A tryptophan on one of the target's helices lay against both oily and acidic side chains of the starting binder. The target was an acyltransferase from Bacteroidota, and the binder a 63-residue miniprotein with three helices. Nothing was tested at the bench: every structure and every effect on binding came from a model.

Target: MKQFIGKTLLKLSGWKITGHYPAELKKFIILVAPHTSNWDFPKGILFTWSRNLDIKFIAKHTLFKPPFGWLFRALGGYPVDRTKRTNFAQSVVDIFNSKDEFVITLTPEGKRARVKRFKSGIYFIAHQAQIPIVPTKFDYAKKEIHFGEPFYTSDDKEKDLNYLWDYFVGVQGKIPENGIFPREEATEDSSTT

Starting binder: QEDDDDDLEEVILLAILATIAIEKGGSKEDILPALAFAAYMASDDGDFDEDELEKFFEYFAKQ

A model of the two together, with the target as the first chain:
């Protein structure tokens, strides 16, 4: 029974779940940050199992070829073709629009190395599909997965991306130096005052 | 009681993959890909990307 195993292993790991997972919502993006290590992935699976949820992660469709496709599907993978008739973000929007229920995790950094900005695909997907983003902190200092309040995009992409970035500043990833730091100043002579 | 987070994380991954493999059918053909993935995740390189993983599985499938 996966739920029992998920609850038991999550407890043994010492990780806690805080905030409010919005189980009443049918479609949303769990925005996971900081993502500096593959070891975030097993913790996400334990949470998903512990609550008997159906949360997907997006991966290259080529990983789903036989004989290994069953494994990635069982881990929660959902295939997306990244070859070019549509961009990745539009493909995800189309999937959201085709389903009554669909919840995915995304790591907006795109890589486990330190970045200076989130990829804008998260904004495009959420705005076009008209679904909220749930900012979710993986905090290794506290051993905590924290689900924040559902965030609904505005028409101001840069403002929304800056808000989401700032939400994660100070959260310690497994590799702290690759985490999320205060944004670079927008101008050199921003009115200091 | 215990202790080293690294050892515990590896045990957790193996438990996840074993659970999945048993639910699939528990055959040798189910368990070996799960073990191969666990070994790849535990690599010290820390550089897991989808392209490398795809190549690893293509090599494995050829055996």
């Amino acid at each position: 029974m996966k739920q029992f195993i998920g609850k038991t292993l999550l407890k043994l790991s010492g990780w806690k779940i805080t905030g409010h997972y919005p189980a009443e919502l049918k479609k949303f993006i769990i925005l996971v940050a900081p993502h500096t290590s593959n070891w975030d992935f097993p913790k996400g699976i334990l949470f998903t199992w512990s609550r008997n949820l159906d949360i997907k992660f997006i991966a290259k469709h080529t990983l789903f070829k036989p004989p290994f496709g069953w494994l990635f599907r069982a881990l929660g993978g959902y295939p997306v073709d990244r070859t070019k008739r549509t961009n990745f973000a539009q493909s995800v929007v189309d999937i959201f629009n085709s389903k009554d229920e669909f919840v995915i995790t995304l790591t907006p950094e795109g890589k486990r190395a330190r970045v200076k900005r989130f990829k804008s695909g998260i904004y495009f997907i959420a705005h076009q599909a008209q679904i909220p983003i749930v900012p979710t902190k993986f905090d290794y200092a506290k051993k905590e997965i924290h689900f924040g309040e559902p965030f609904y995009t505005s028409d101001d992409k840069e403002k929304d991306l800056n808000y989401l970035w700032d939400y994660f500043v100070g959260v310690q990833g497994k590799i702290p130096e690759n985490g999320i730091f205060p944004r670079e100043e927008a101008t050199e002579d921003s009115s200091t005052t | 009681q215990e202790d080293d987070d690294d050892d515990l994380e590896e045990v957790i991954l193996l438990a996840i993959l074993a659970t999945i493999a048993i639910e699939k059918g528990g055959s040798k053909e189910d368990i070996l890909p799960a073990l191969a993935f666990a070994a790849y995740m535990a690599s010290d390189d820390g550089d897991f990307d989808e392209d490398e993983l795809e190549k690893f599985f293509e090599y494995f499938a050829k055996q």

That tryptophan was the target's W39. The starting design was the first reference, and any variant that outscored the reference replaced it.

The first variant changed T to Y at position 19 and E to Q at position 50, and was predicted to be harmless, though no improvement. In helix 1, Y19 kept threonine's contacts with target I5 and W49 and reached M1 and K2, while binder E23 lost its salt bridge to K2. In helix 3, Q50 still hydrogen-bonded to the target's K60 backbone, which needs no charge. Neither change was kept.

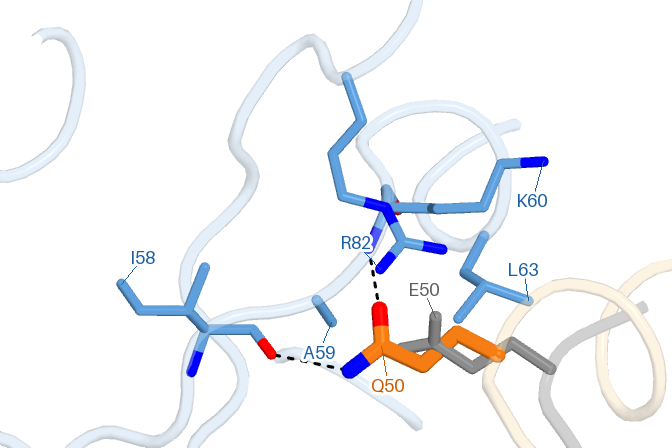
E to Q at position 50 near target K60 and R82, with the old side chain gray, the new one orange and target residues blue. These views use one predicted model apiece and draw its polar contacts as dashes; the text follows the consensus of the predictions, so the two can differ.

With L to K at position 13 and D to E at position 51, predicted affinity fell sharply. L13 had rested against target W39, and D51 had paired with target K60. The model could not place this variant reliably, but a charge in leucine's oily position was a plausible cause.

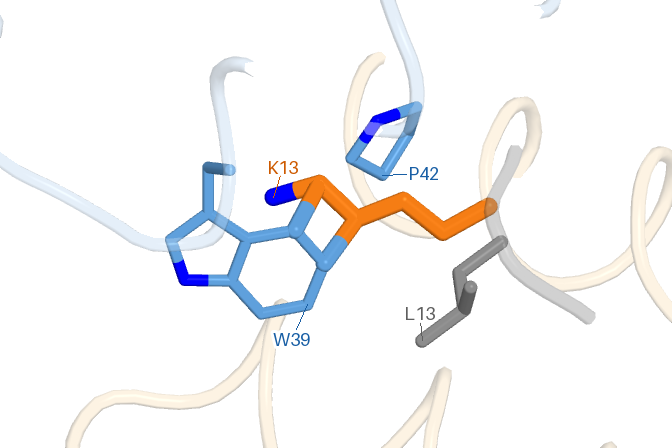
L to K at position 13, beside target W39 and P42.

Changing I to L at position 16, T to F at position 19 and D to Y at position 51 was predicted to be harmful. Again the binding mode was uncertain. I16 had nestled among target P42, I45, L46 and W49, where branching may matter, and tyrosine could not replace the charge of D51. Blame could not be apportioned.

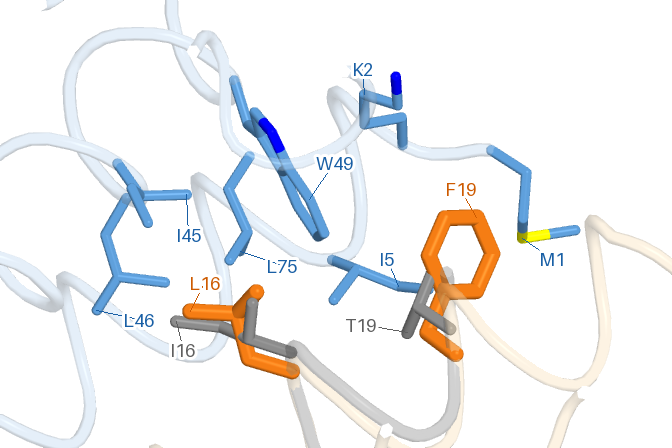
I to L at position 16 and T to F at position 19, near target I5, L46 and W49.

A to V at position 34 and M to F at position 41, both in helix 2, left predicted affinity about level. A34 had only grazed target L71, whereas valine reached W70. The new phenylalanine met target N38, W39 and P42 just as methionine had, so the ring found no new partner. The reference stood.

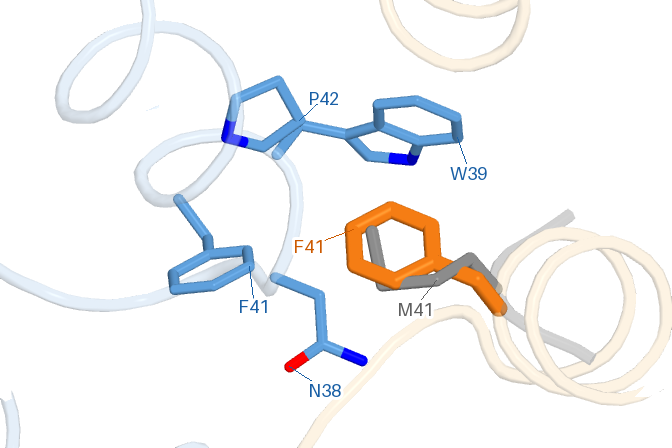
M to F at position 41, beside target N38, W39 and P42.

The next variant carried L to F at position 8, I to L at position 20 and E to D at position 50, and scored above the reference. F8 lay against target L12 and S13, which leucine had merely brushed. L20 stayed with target W49, A74 and L75 but left W70. The shorter D50 kept its backbone hydrogen bond and added a salt bridge to target R82. Better surface coverage and the new charge pair may both have contributed, and all three changes were carried forward.

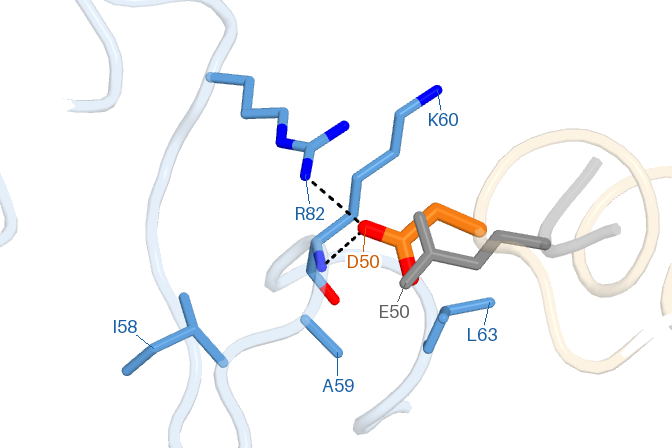
E to D at position 50, near target K60 and R82.

After D to H at position 6 and L to K at position 17, the design was expected to be a much weaker binder. In the reference, D6 paired with target K174 and L17 touched target L71. No trustworthy complex emerged, though removing an acid and putting a charge beside leucine both looked costly.

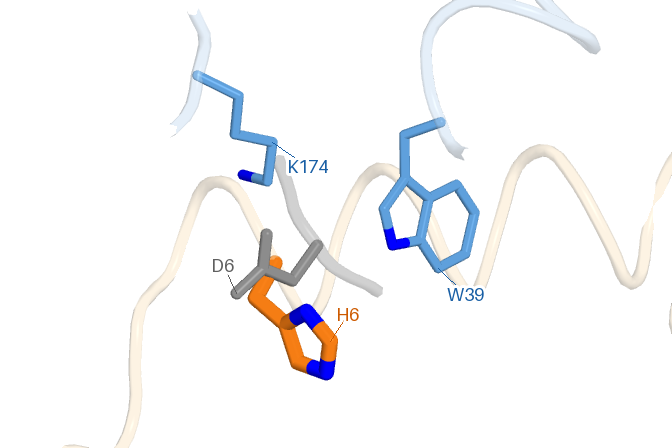
D to H at position 6, near target W39 and K174.

Predicted affinity fell with G to T at position 46, D to W at position 50 and F to Y at position 57. In the binder's loop, T46 lost glycine's backbone hydrogen bond to target N38. W50 reached the target's F41, F57 and F72 but gave up the bonds to K60 and R82. Binder Y57 kept target F68 while losing L63 and F72. The new aromatic contacts apparently did not cover these losses.

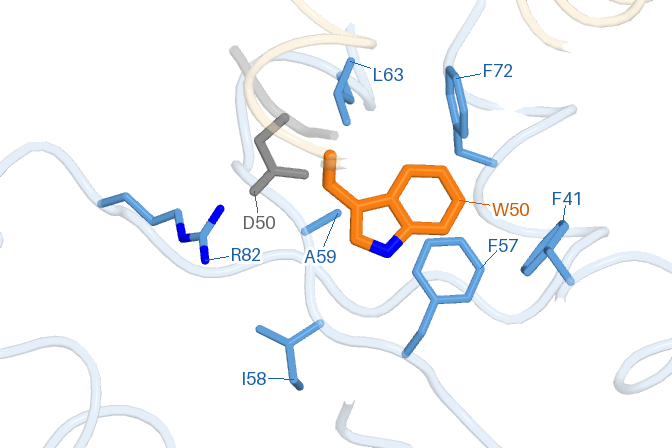
D to W at position 50, among target F41, F57, F72 and R82.

L to V at position 17 together with D to A at position 45 was predicted to be helpful. V17 gave up leucine's contact with target L71, and loop position 45 had no lasting partner before or after, so direct contacts did not explain the gain. Elsewhere, binder A34 met target W70, A42 met W39, and the M41 backbone bonded to N38, suggesting that helix 2 had settled differently. This became the reference.

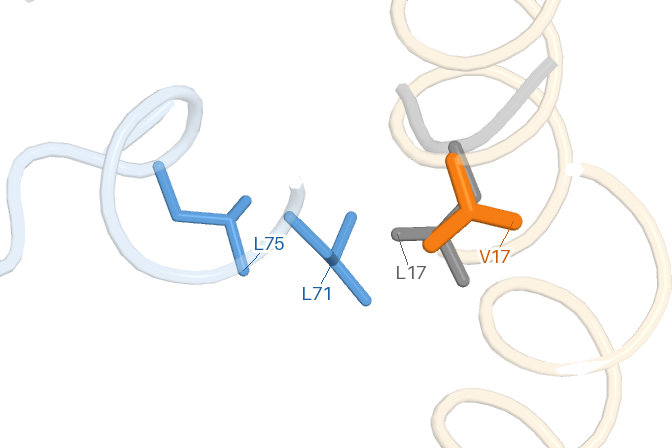
L to V at position 17, near target L71 and L75.

A variant with F to Y at position 8 and F to T at position 48 scored below the reference. Y8 preserved the contacts with target L12 and S13. Loop residue F48, however, had leaned on the target's F41 and F57 and bonded through its backbone to N38, whereas threonine only skimmed R112. Binder D47 also lost its salt bridge to R112, so the loop was the likelier culprit.

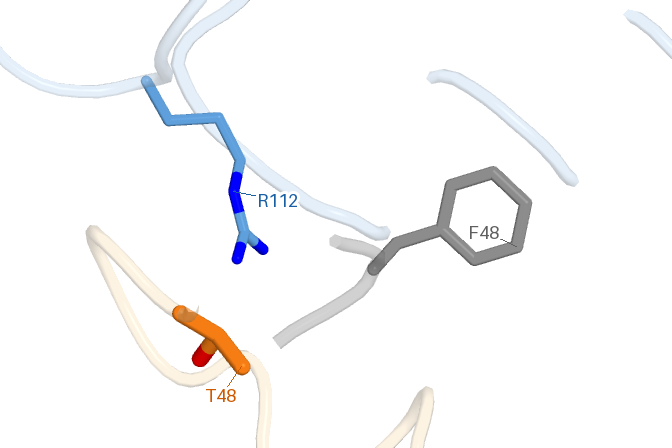
F to T at position 48 near target R112, with the old binder laid onto the new pose.

P to Q at position 33, F to V at position 48 and F to Y at position 60 gave what was expected to be a weaker binder. Q33 and Y60 both stayed against target P67 and F68, and Q33 added a hydrogen bond to W70, although binder D30 and A34 lost that tryptophan. V48 missed the target's phenylalanines, suggesting again that a small side chain could not stand in for the ring.

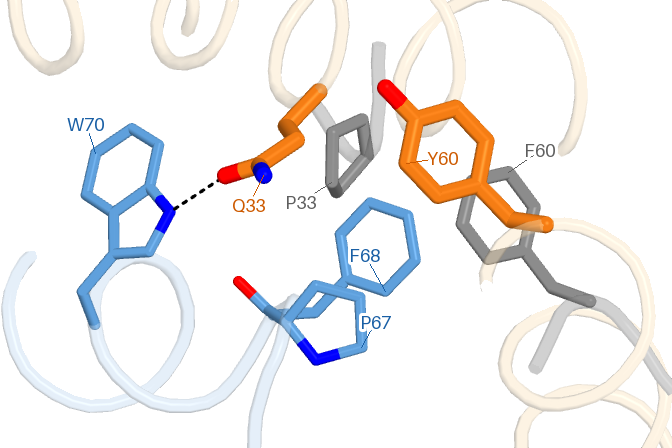
P to Q at position 33 and F to Y at position 60, near target P67, F68 and W70.

Combining I to L at position 12 with A to V at position 34 was predicted to be very harmful. L12 of the binder kept target L46 but traded P42 for L9, while V34 touched target W70 as alanine had. Helix 2 lost contacts with target N38, W39 and F72. V34 had been tolerated earlier, which cast suspicion on position 12, but the reference and the accompanying change had differed then.

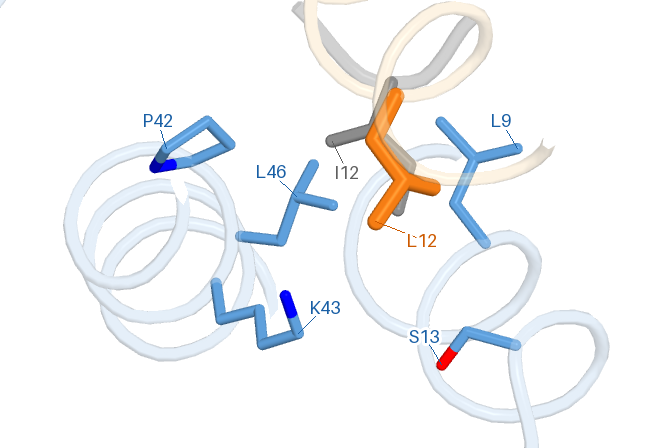
I to L at position 12, among target L9, P42 and L46.

When K became R at position 24 and E became R at position 54, predicted affinity dropped. R24 rested on target W70 as lysine had. E54 had formed a salt bridge with target K60 and a hydrogen bond with T62, whereas arginine bonded to the backbone of T62 and P66. Reversing the charge near a lysine probably cost more than these bonds returned.

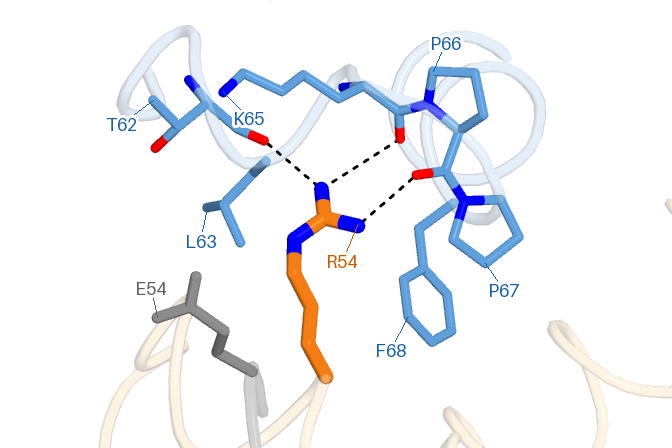
E to R at position 54 near target T62 and P66, with the old binder laid onto the new pose.

K to N at position 24, F to M at position 57 and F to Y at position 60 yielded what was expected to be a stronger binder. N24 kept target W70, and Y60 kept P67 and F68. M57 retained target L63 and F68 and exchanged F72 for K65, perhaps because a flexible, oily chain suited that surface. No single change could be credited, and all three entered the reference.

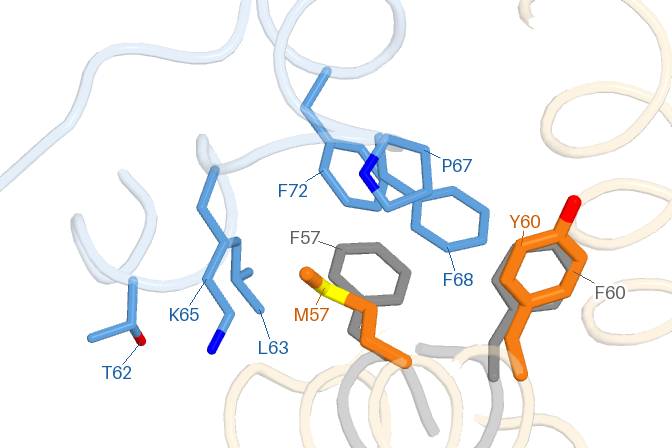
F to M at position 57 and F to Y at position 60, near target L63, K65, P67 and F68.

The variant bearing D to E at position 4, E to V at position 54 and Y to W at position 60 scored below that reference. Position 4 stayed clear of the target, and W60 had the same partners as tyrosine. V54 touched target L63 but lost the bonds to K60 and T62, which, like the arginine result, suggested that an acid belonged here.

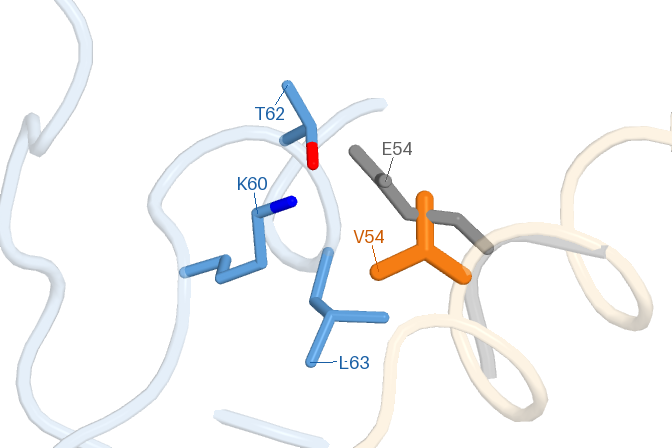
E to V at position 54, near target K60, T62 and L63.

Predicted affinity fell steeply with T to V at position 19, F to V at position 37 and F to V at position 48. V19 kept target W49 but swapped I5 for K2. F37 had spanned target L71, F72 and L75, while valine met F68 and L71. V48 again missed the target's phenylalanines. Removing both rings probably left too much oily surface uncovered.

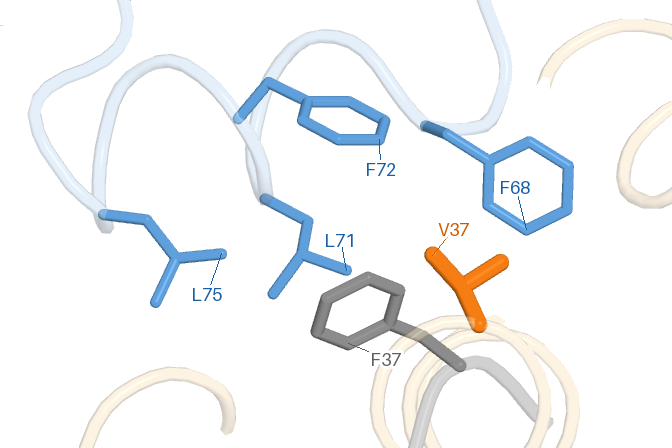
F to V at position 37, among target F68, L71, F72 and L75.

F to V at position 48, D to E at position 50 and M to Q at position 57 scored far below the reference. V48 made backbone hydrogen bonds to target N38 and R112 but lacked the ring's contacts. E50 kept the R82 salt bridge. Q57 bonded to the backbone of target L63 and K65, yet brought a polar group against F68. The extra hydrogen bonds apparently could not replace hydrophobic contact.

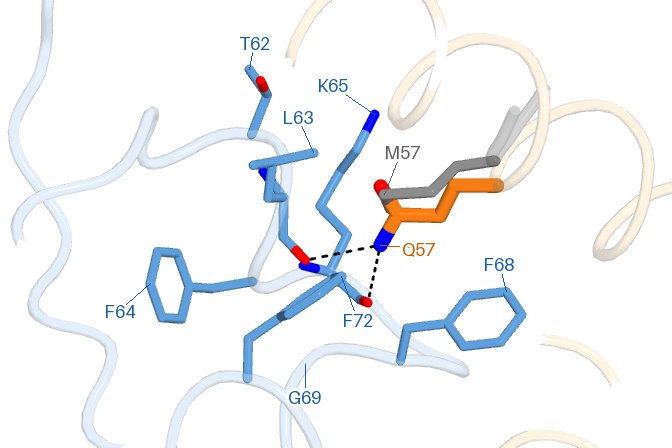
M to Q at position 57, near target L63, K65 and F68.

The best design overall was the reference carrying F8, V17, L20, N24, A45, D50, M57 and Y60. It scored far above the start, with a confidently modelled interface.

Final binder: QEDDDDDFEEVILLAIVATLAIENGGSKEDILPALAFAAYMASDAGDFDDDELEKFMEYYAKQ

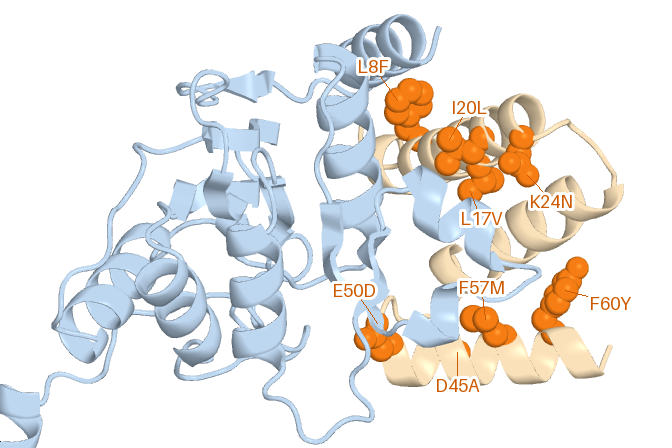
The final complex, with the target pale blue, the binder pale orange and side chains that differ from the start as orange spheres.

The predictions favored a hydrophobic center bordered by acids. On the binder's helix 1, that meant a ring at position 8 against target L12 and S13, isoleucines at 12 and 16 against L46, and leucines at 13 and 20 against W39 and W49 respectively. Binder F37 covered target L71, F72 and L75, binder F48 covered the target's F41 and F57, and M57 and Y60 covered F68. Around the edge, binder D6 and E9 paired with target K174, D47 with R112, D50 with R82, and D51 and E54 with K60.

Because changes came in groups, the warnings remained inferences. The predictions disfavored lysine at binder positions 13 and 17, leucine at 12 and 16, polar glutamine at 57, and loss of the acid at 6 or 54. They also disfavored shrinking the phenylalanines at 37 and, most consistently, 48.